# Mutations at the interface of a minibinder with a colicin immunity protein

The surface covered by this binder is a set of β-strands and their flanking loops on a colicin immunity protein from Pseudomonadota. Charged side chains project from the strands, and the loops contribute several exposed hydrophobic groups. The binder, a helical protein of 76 residues, meets this surface mainly with its first and third helices.

Target sequence: MKFDLQRRYESADDFFALEGSIVMKLSAGAAIEICERAAEQGLVVSRVEGGIWHFPGFEARLDCIWDGADPPVDSTAANQNNLAAADFIRAESNVHDVFVVTAPHMTGW

Starting binder sequence: NERKERREEFVRLANEADRLLVQLQRIGDPNDPEFKRLYKQATDVLNEMESIVLESPKDGVMKGRYLAQKEFLESQ

Backbone model:
Amino acid sequence: MKFDLQRRYESADDFFALEGSIVMKLSAGAAIEICERAAEQGLVVSRVEGGIWHFPGFEARLDCIWDGADPPVDSTAANQNNLAAADFIRAESNVHDVFVVTAPHMTGW
Amino acid sequence: NERKERREEFVRLANEADRLLVQLQRIGDPNDPEFKRLYKQATDVLNEMESIVLESPKDGVMKGRYLAQKEFLESQ
Repeated sequence: MKFDLQRRYESADDFFALEGSIVMKLSAGAAIEICERAAEQGLVVSRVEGGIWHFPGFEARLDCIWDGADPPVDSTAANQNNLAAADFIRAESNVHDVFVVTAPHMTGW
Repeated sequence: NERKERREEFVRLANEADRLLVQLQRIGDPNDPEFKRLYKQATDVLNEMESIVLESPKDGVMKGRYLAQKEFLESQ
């Protein structure tokens, strides 16, 4: 299924169902929920990149990049890591309104 | 320091690639002269991204981004 590159996705369920890691541009609300649910989906958030939404494109900002753990990690470590990613997005959402979440399986790329 | 500079350059290139891919998707017709022009530009940007990925082989996020955008371009 092709992603709509002109779309800012607002559903965490769409991210998990469509395997949106790396490719999906997300609203802050969706990105936060994704990070909070990622460990139960077997994922670790390795990077969050935020920016400014300029339909039909997006401007990624160098001052809105969060680096997380790289797999392999266990589920406890993944959950702690992923909640920190959610906190980062929460703090950044006053200025940045689009996010890309890179979330490999916690067992490996 | 050099790793930070490579990451920053990669982010700029990935943003440029995204803008080009958005335009390609909007046009949709590979026979359109503007599509062909933008396809060439996107290819050039992705080649620059590849050079950075090869210099940073341990960065799985950077490699993943490059491969995803490359695959999207090649599917056009």

All structures and binding effects described here, however plausible, are computed predictions and not measurements.

In the starting model, binder R7, D18, D59 and R65 form salt bridges with target D67, K25, R47 and E49, respectively. Binder N15 hydrogen-bonds to the target backbone at A60, and binder Q25 does so at F3 and L5. Nonpolar contacts include binder V11 against target L62, and binder V22 and F72 against target L5. Each variant is made from, and compared with, the current lead, meaning the best design up to that point.

## The target's L5 patch and R47

The first variant is V22I/D59G. Binder V22, in helix 1, rests against target L5 and P56, while binder D59, in the loop before helix 3, pairs with target R47. Predicted affinity falls sharply, and the starting design remains the lead. The variant cannot be placed reliably on the target. Glycine removes a charged partner for R47 and may loosen the loop, and isoleucine may crowd the patch around L5, but the two effects cannot be separated.

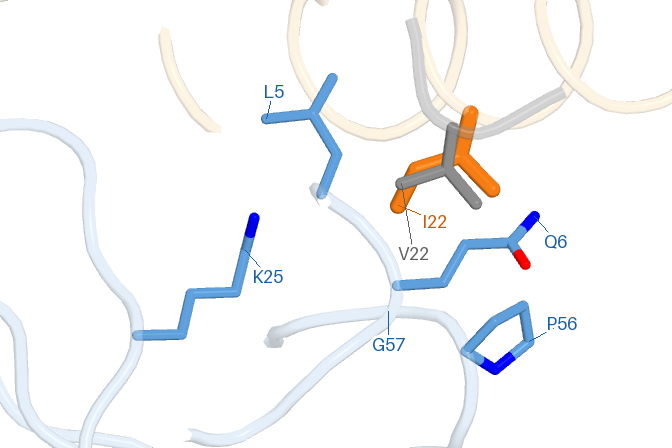
Binder V22I beside target L5, Q6, K25 and P56, with the old side chain in gray, the new one in orange and target residues in blue. These views use one predicted model apiece and draw its polar contacts as dashes; the text counts only contacts that most of the models share.

V61A shortens a helix 3 side chain that contacts target S46, R47, T102 and W109. The result is predicted to be a better binder than the current lead, and it is carried forward. Alanine keeps only the contacts with R47 and T102, so added contact does not explain the gain. One possibility is that a small residue with a strong helical preference seats the start of helix 3 more easily than β-branched valine.

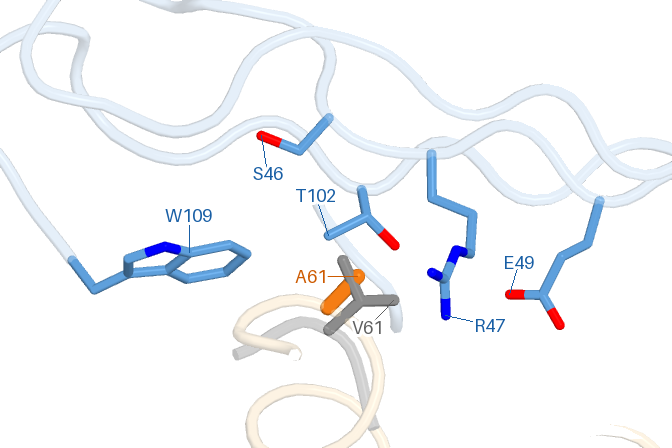
Binder V61A among target S46, R47, E49, T102 and W109.

## The surface from target L62 to W109

E8K/G60K introduces a lysine into each interface helix. Binder E8 lies against target L62, and binder G60 only grazes target W109. The pair is of interest because it improves predicted binding, and both mutations join the lead. K8 retains the contact with L62, while K60 now lies against W109. Lysine's long aliphatic stem suits a tryptophan ring, and added positive charge may complement the target's acidic residues, although this variant does not show how much each mutation contributes.

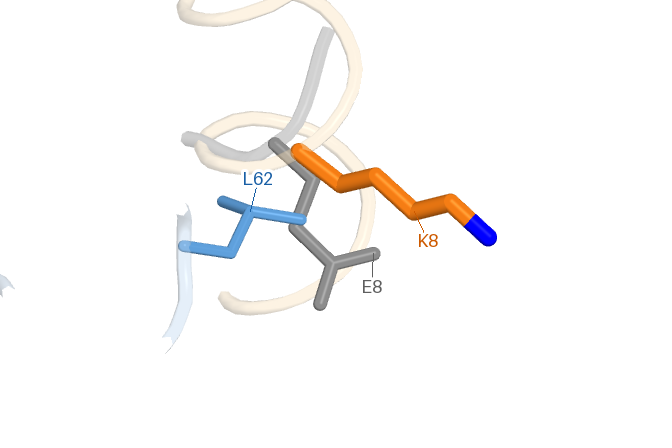
Binder E8K next to target L62.

In R7N/G64D, the binder arginine being replaced pairs with target D67 and contacts target I65, while sitting close to the like charge of target R47. Binder G64, in helix 3, makes marginal contact with target I22. When introduced into the lead, these mutations severely impair predicted binding and are dropped. No dependable model of the complex emerges. Loss of the salt bridge and placement of a carboxylate beside a hydrophobic residue are both plausible causes.

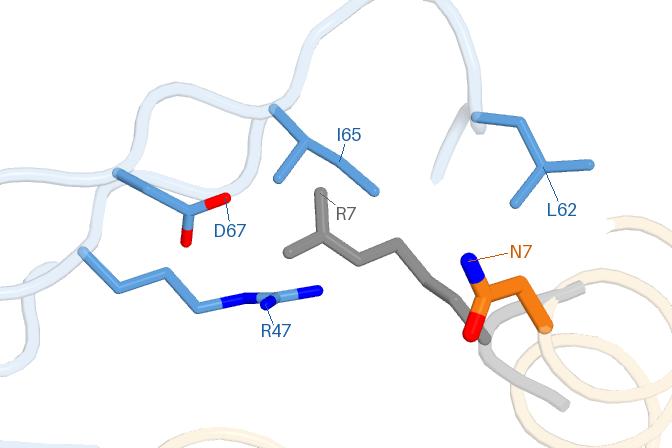
Binder R7N with target R47, L62, I65 and D67.

V11Y puts a large aromatic residue in helix 1, where valine fits against target A60 and L62. The computed verdict is strongly detrimental, so valine stays. The tyrosine reaches target E49, L62 and I65 but gives up A60. Its wider reach does not account for the decline, which may mean that this lead cannot accommodate the ring without disturbing the fit elsewhere.

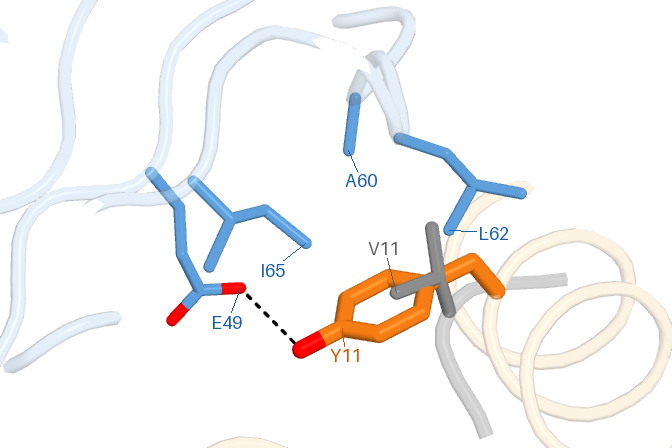
Binder V11Y with target E49, A60, L62 and I65.

K8E/V11S restores the original glutamate at binder position 8 and makes position 11 small and polar. Both outgoing residues touch target L62, and the valine also touches target A60. Predicted affinity goes down steeply, leaving the lead unchanged. E8 scarcely reaches L62, and S11 hydrogen-bonds to target R47 and E49. Elsewhere, binder R7 loses target I65, and binder N15 loses its bond to the A60 backbone. The new polar contacts appear to be a poor exchange for the close seating of helix 1.

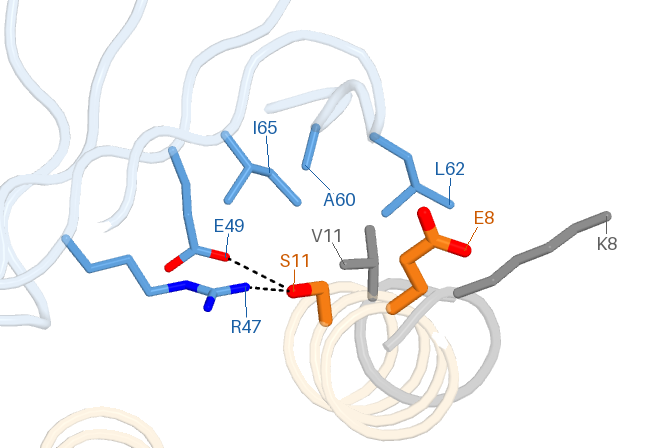
Binder K8E/V11S with target R47, E49, A60, L62 and I65.

K60M removes the charge from the binder side chain that lies against target W109 while keeping much of its length. This variant is expected to be a much poorer binder than the current lead and is set aside. Methionine finds no stable contact with the target. Binder R7 also trades target I65 and D67 for L62, binder K58 comes against D67, and binder N15 loses its packing with target A60. These distant changes suggest that the lysine helps set the position of the whole binder, a role that a flexible nonpolar chain does not fill.

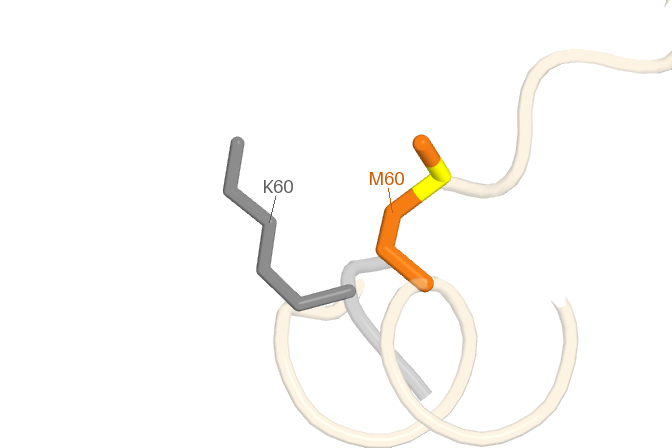
Binder K60M, with the old binder laid onto the new pose and no target residue close enough to be drawn.

## The charged strands and target I22

R65I/A68D alters neighboring turns of helix 3. Binder R65 forms a salt bridge with target E49 and leans on target I22, while binder A68 lightly brushes target I22 and V23. The combination is of interest because it greatly weakens predicted binding, and it is not retained. Its bound arrangement is too uncertain to interpret. Isoleucine cannot pair with E49, and aspartate brings charge to a nonpolar patch, so either could be responsible.

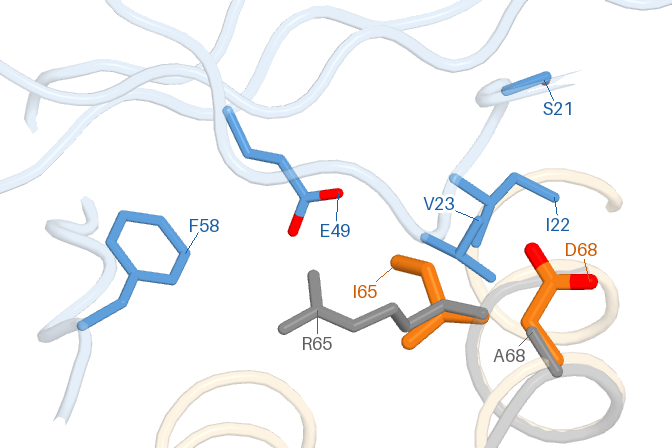
Binder R65I/A68D laid onto the earlier design's pose, near target S21, I22, V23, E49 and F58.

N15E/R65M replaces the same arginine, the partner of target E49 and I22, together with binder N15, which contacts target E59 and A60 and bonds to the A60 backbone. Placed in the lead, the pair badly impairs modelled binding and is discarded. Again, no trustworthy placement is found. Methionine forfeits the salt bridge, and glutamate may be repelled by E59. Both variants lacking R65 so far carry a second mutation, so the arginine's importance remains an inference.

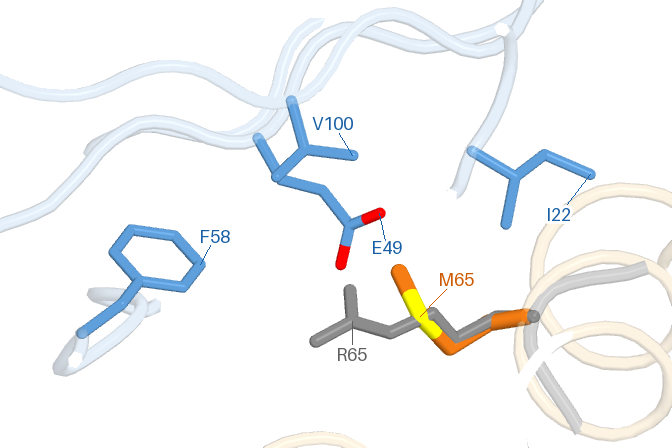
Binder R65M laid onto the earlier design's pose, near target I22, E49, F58 and V100.

K60R/A61H enlarges adjacent binder residues at the start of helix 3, where lysine touches target W109 and alanine touches target R47. The change is computed to be highly detrimental, and the lead stands. R60 still meets W109, and H61 contacts target R47 and E49 while hydrogen-bonding to E49 and T102. These contacts offer no obvious reason for the loss. Since alanine outperforms valine at position 61, excess bulk there is a reasonable suspect, though the arginine may contribute.

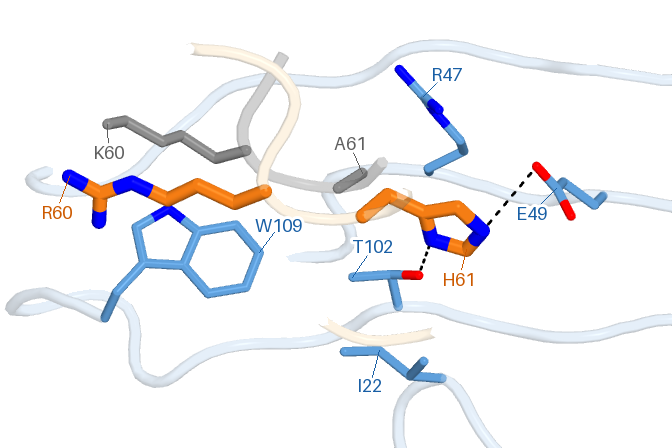
Binder K60R/A61H with target I22, R47, E49, T102 and W109.

R7D reverses the charge of the binder residue that pairs with target D67, rests on target I65 and lies near target R47. Predicted affinity drops a long way, so arginine is kept. Aspartate makes only a glancing contact with target L62 and forms no salt bridge with R47. As a single mutation, this suggests that arginine's reach and its pairing with D67 outweigh any repulsion from R47.

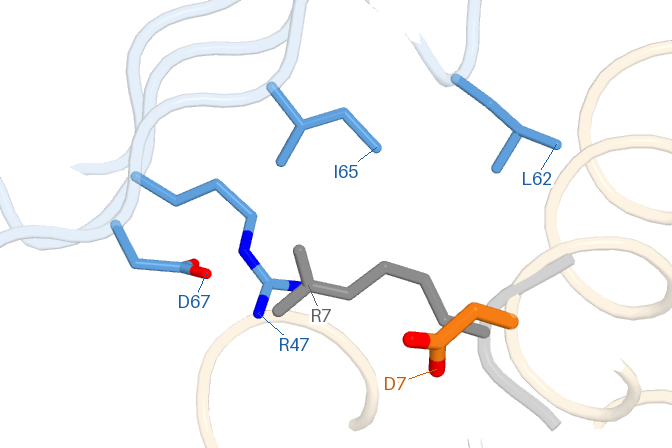
Binder R7D with target R47, L62, I65 and D67.

G64A/Q69M changes two helix 3 residues that are little engaged: binder G64 just reaches target I22, and binder Q69 has no consistent partner. The variant is predicted to bind better than the current lead and replaces it. A64 sits against target W109, while M69 only skims target V23. Binder K60 gains contact with target D70, binder R65 bonds to the I22 backbone, and binder A68 settles against I22. Replacing glycine may stabilize the helix and fill a small gap, but a contribution from methionine cannot be excluded.

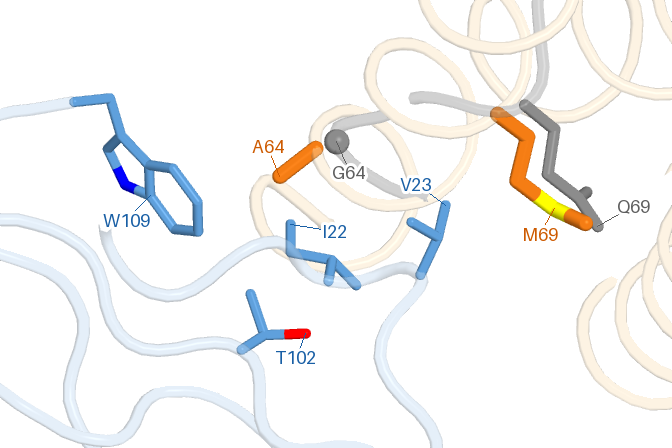
Binder G64A/Q69M with target I22, V23, T102 and W109.

## The surface around target A60 and E49

V11Y is now made in the lead carrying A64 and M69, where binder V11 still contacts target A60 and L62. The repeat is of interest because it leaves predicted binding about where it is, and the lead keeps valine. Tyrosine again meets target E49, L62 and I65, and this time hydrogen-bonds to target R47. Binder R65 gains packing against E49, while binder R7 and N15 lose target I65 and E59, respectively. The new hydrogen bond or a better-seated helix 3 may offset the earlier penalty. Either way, the predicted effect of a mutation depends on the design that receives it.

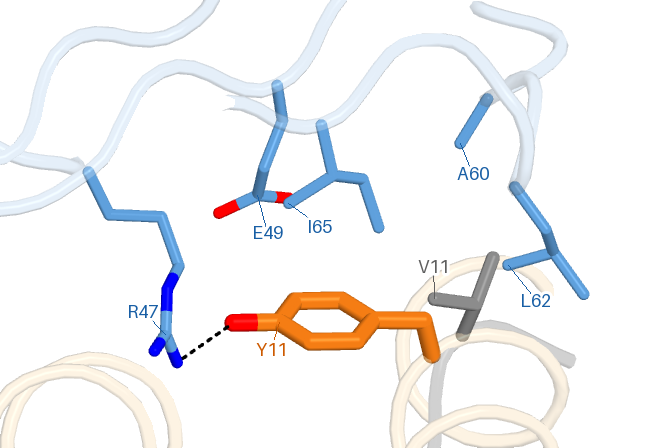
Binder V11Y with target R47, E49, A60, L62 and I65.

N15S/K63V shortens the binder asparagine that contacts target E59 and A60 and bonds to the A60 backbone. It also replaces binder K63, a helix 3 residue with no lasting target contact. Introduced together, the mutations strongly impair predicted binding, and neither is kept. S15 bonds to the backbone of target F58 instead, and V63 stays off the target. Binder V11 shifts from A60 toward target E49 and I65, binder R7 meets target R47, and binder K60 loses target D70. The shorter side chain may draw helix 1 out of position, while valine may destabilize helix 3.

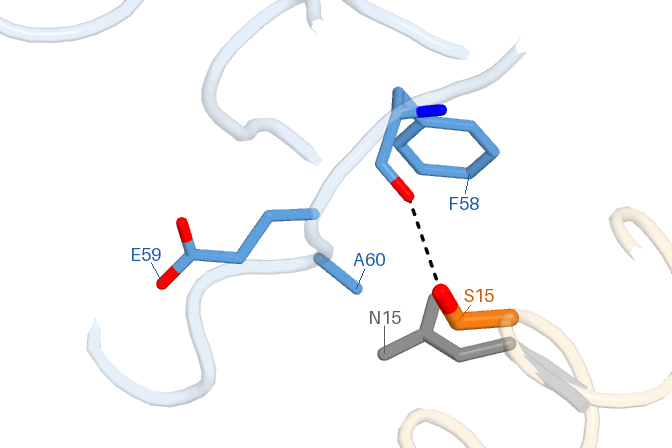
Binder N15S beside target F58, E59 and A60.

K60Y/R65N removes two positive charges from helix 3. Binder K60 contacts target D70 and W109, and binder R65 pairs with target E49 while touching target I22 and bonding to its backbone. The computed verdict is detrimental, and the lead is unchanged. Y60 contacts target D70, P71 and P104 but leaves W109. N65 touches target I22 and T102 and hydrogen-bonds to E49 and T102. Binder A61 and M69 gain target S46 and I22, respectively, whereas binder A64 and A68 lose W109 and I22. The rearranged contacts probably fail to repay the loss of the salt bridge and the tryptophan packing.

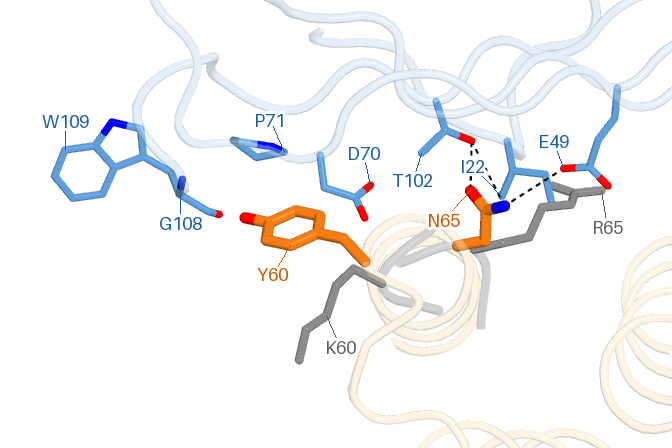
Binder K60Y/R65N with target I22, E49, D70, P71, T102 and W109.

E16Q neutralizes a helix 1 glutamate that has no persistent contact with the target. Predicted affinity stays about the same, and the mutation is not adopted. Glutamine likewise finds no partner, consistent with a position whose charge matters little to the interface.

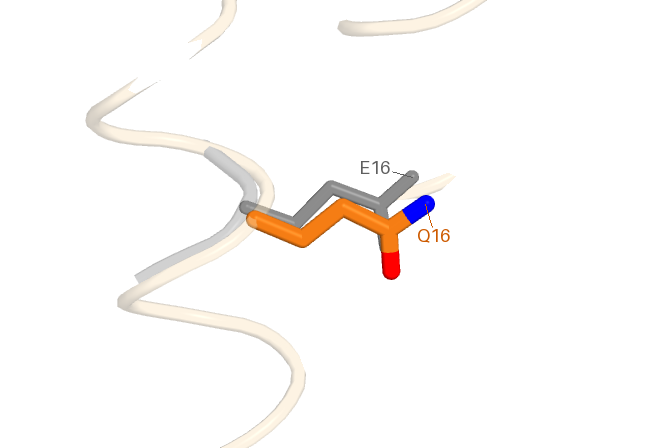
Binder E16Q, with no target residue close enough to be drawn.

V11Y/A14L again replaces the valine that contacts target A60 and L62, and also enlarges binder A14, which lies a helical turn away and has no regular target contact. The variant is predicted to be on par with the current lead, which is retained. Y11 contacts target E49, L62 and I65 and hydrogen-bonds to E49, against which binder R65 also gains packing. L14 only brushes E49 and A60. The extra bulk appears to be tolerated without a net benefit.

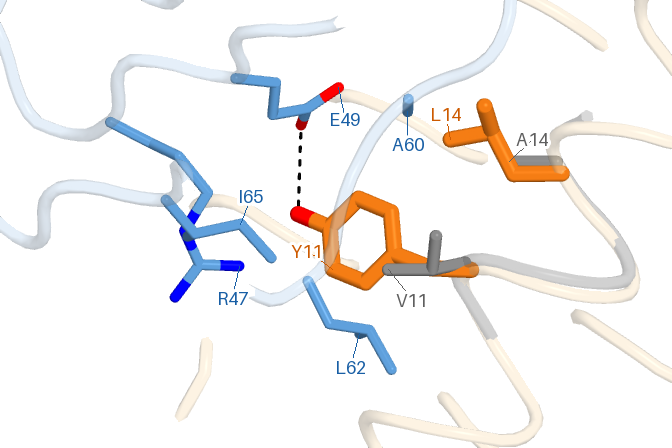
Binder V11Y/A14L with target R47, E49, A60, L62 and I65.

## The interface as a whole

The best design overall is E8K/G60K/V61A/G64A/Q69M. It is predicted to bind far better than the starting design, and its interface is modelled with confidence.

Final binder sequence: NERKERRKEFVRLANEADRLLVQLQRIGDPNDPEFKRLYKQATDVLNEMESIVLESPKDKAMKARYLAMKEFLESQ

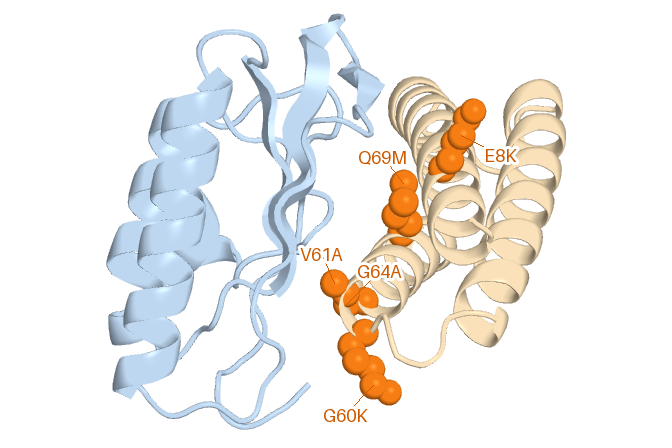
The whole final complex, with the target in pale blue, the binder in pale orange and the side chains that differ from the start as orange spheres.

Along binder helix 1, the predictions favor arginine at position 7 to reach target D67, a compact hydrophobic residue at 11 against target A60 and L62, and probably asparagine at 15 to bond to the A60 backbone. Lysine at 8 belongs to the favored design but is never tested alone. Binder D18, V22, Q25, R26, D59 and F72 maintain the contacts with target K25, R47 and the region around L5, although their individual contributions are untested.

Along helix 3, the predictions favor lysine at 60 against target W109 and D70, a small residue at 61 beside target R47, and probably arginine at 65 to link target E49 and I22. They also favor alanine at 64, introduced together with methionine at 69, in an arrangement that brings binder A64 and A68 against target W109 and I22.

The changes to avoid, by these predictions, are those that remove existing salt bridges, replace binder K60, enlarge position 61 or put acidic residues beside target I22 and V23, though several of these lessons rest on paired mutations. Tyrosine at binder position 11 is neutral at best. Extra contacts and hydrogen bonds do not by themselves improve predicted binding to this surface, which appears to prefer long charged side chains at its salt bridges and small nonpolar ones where the helices approach closely.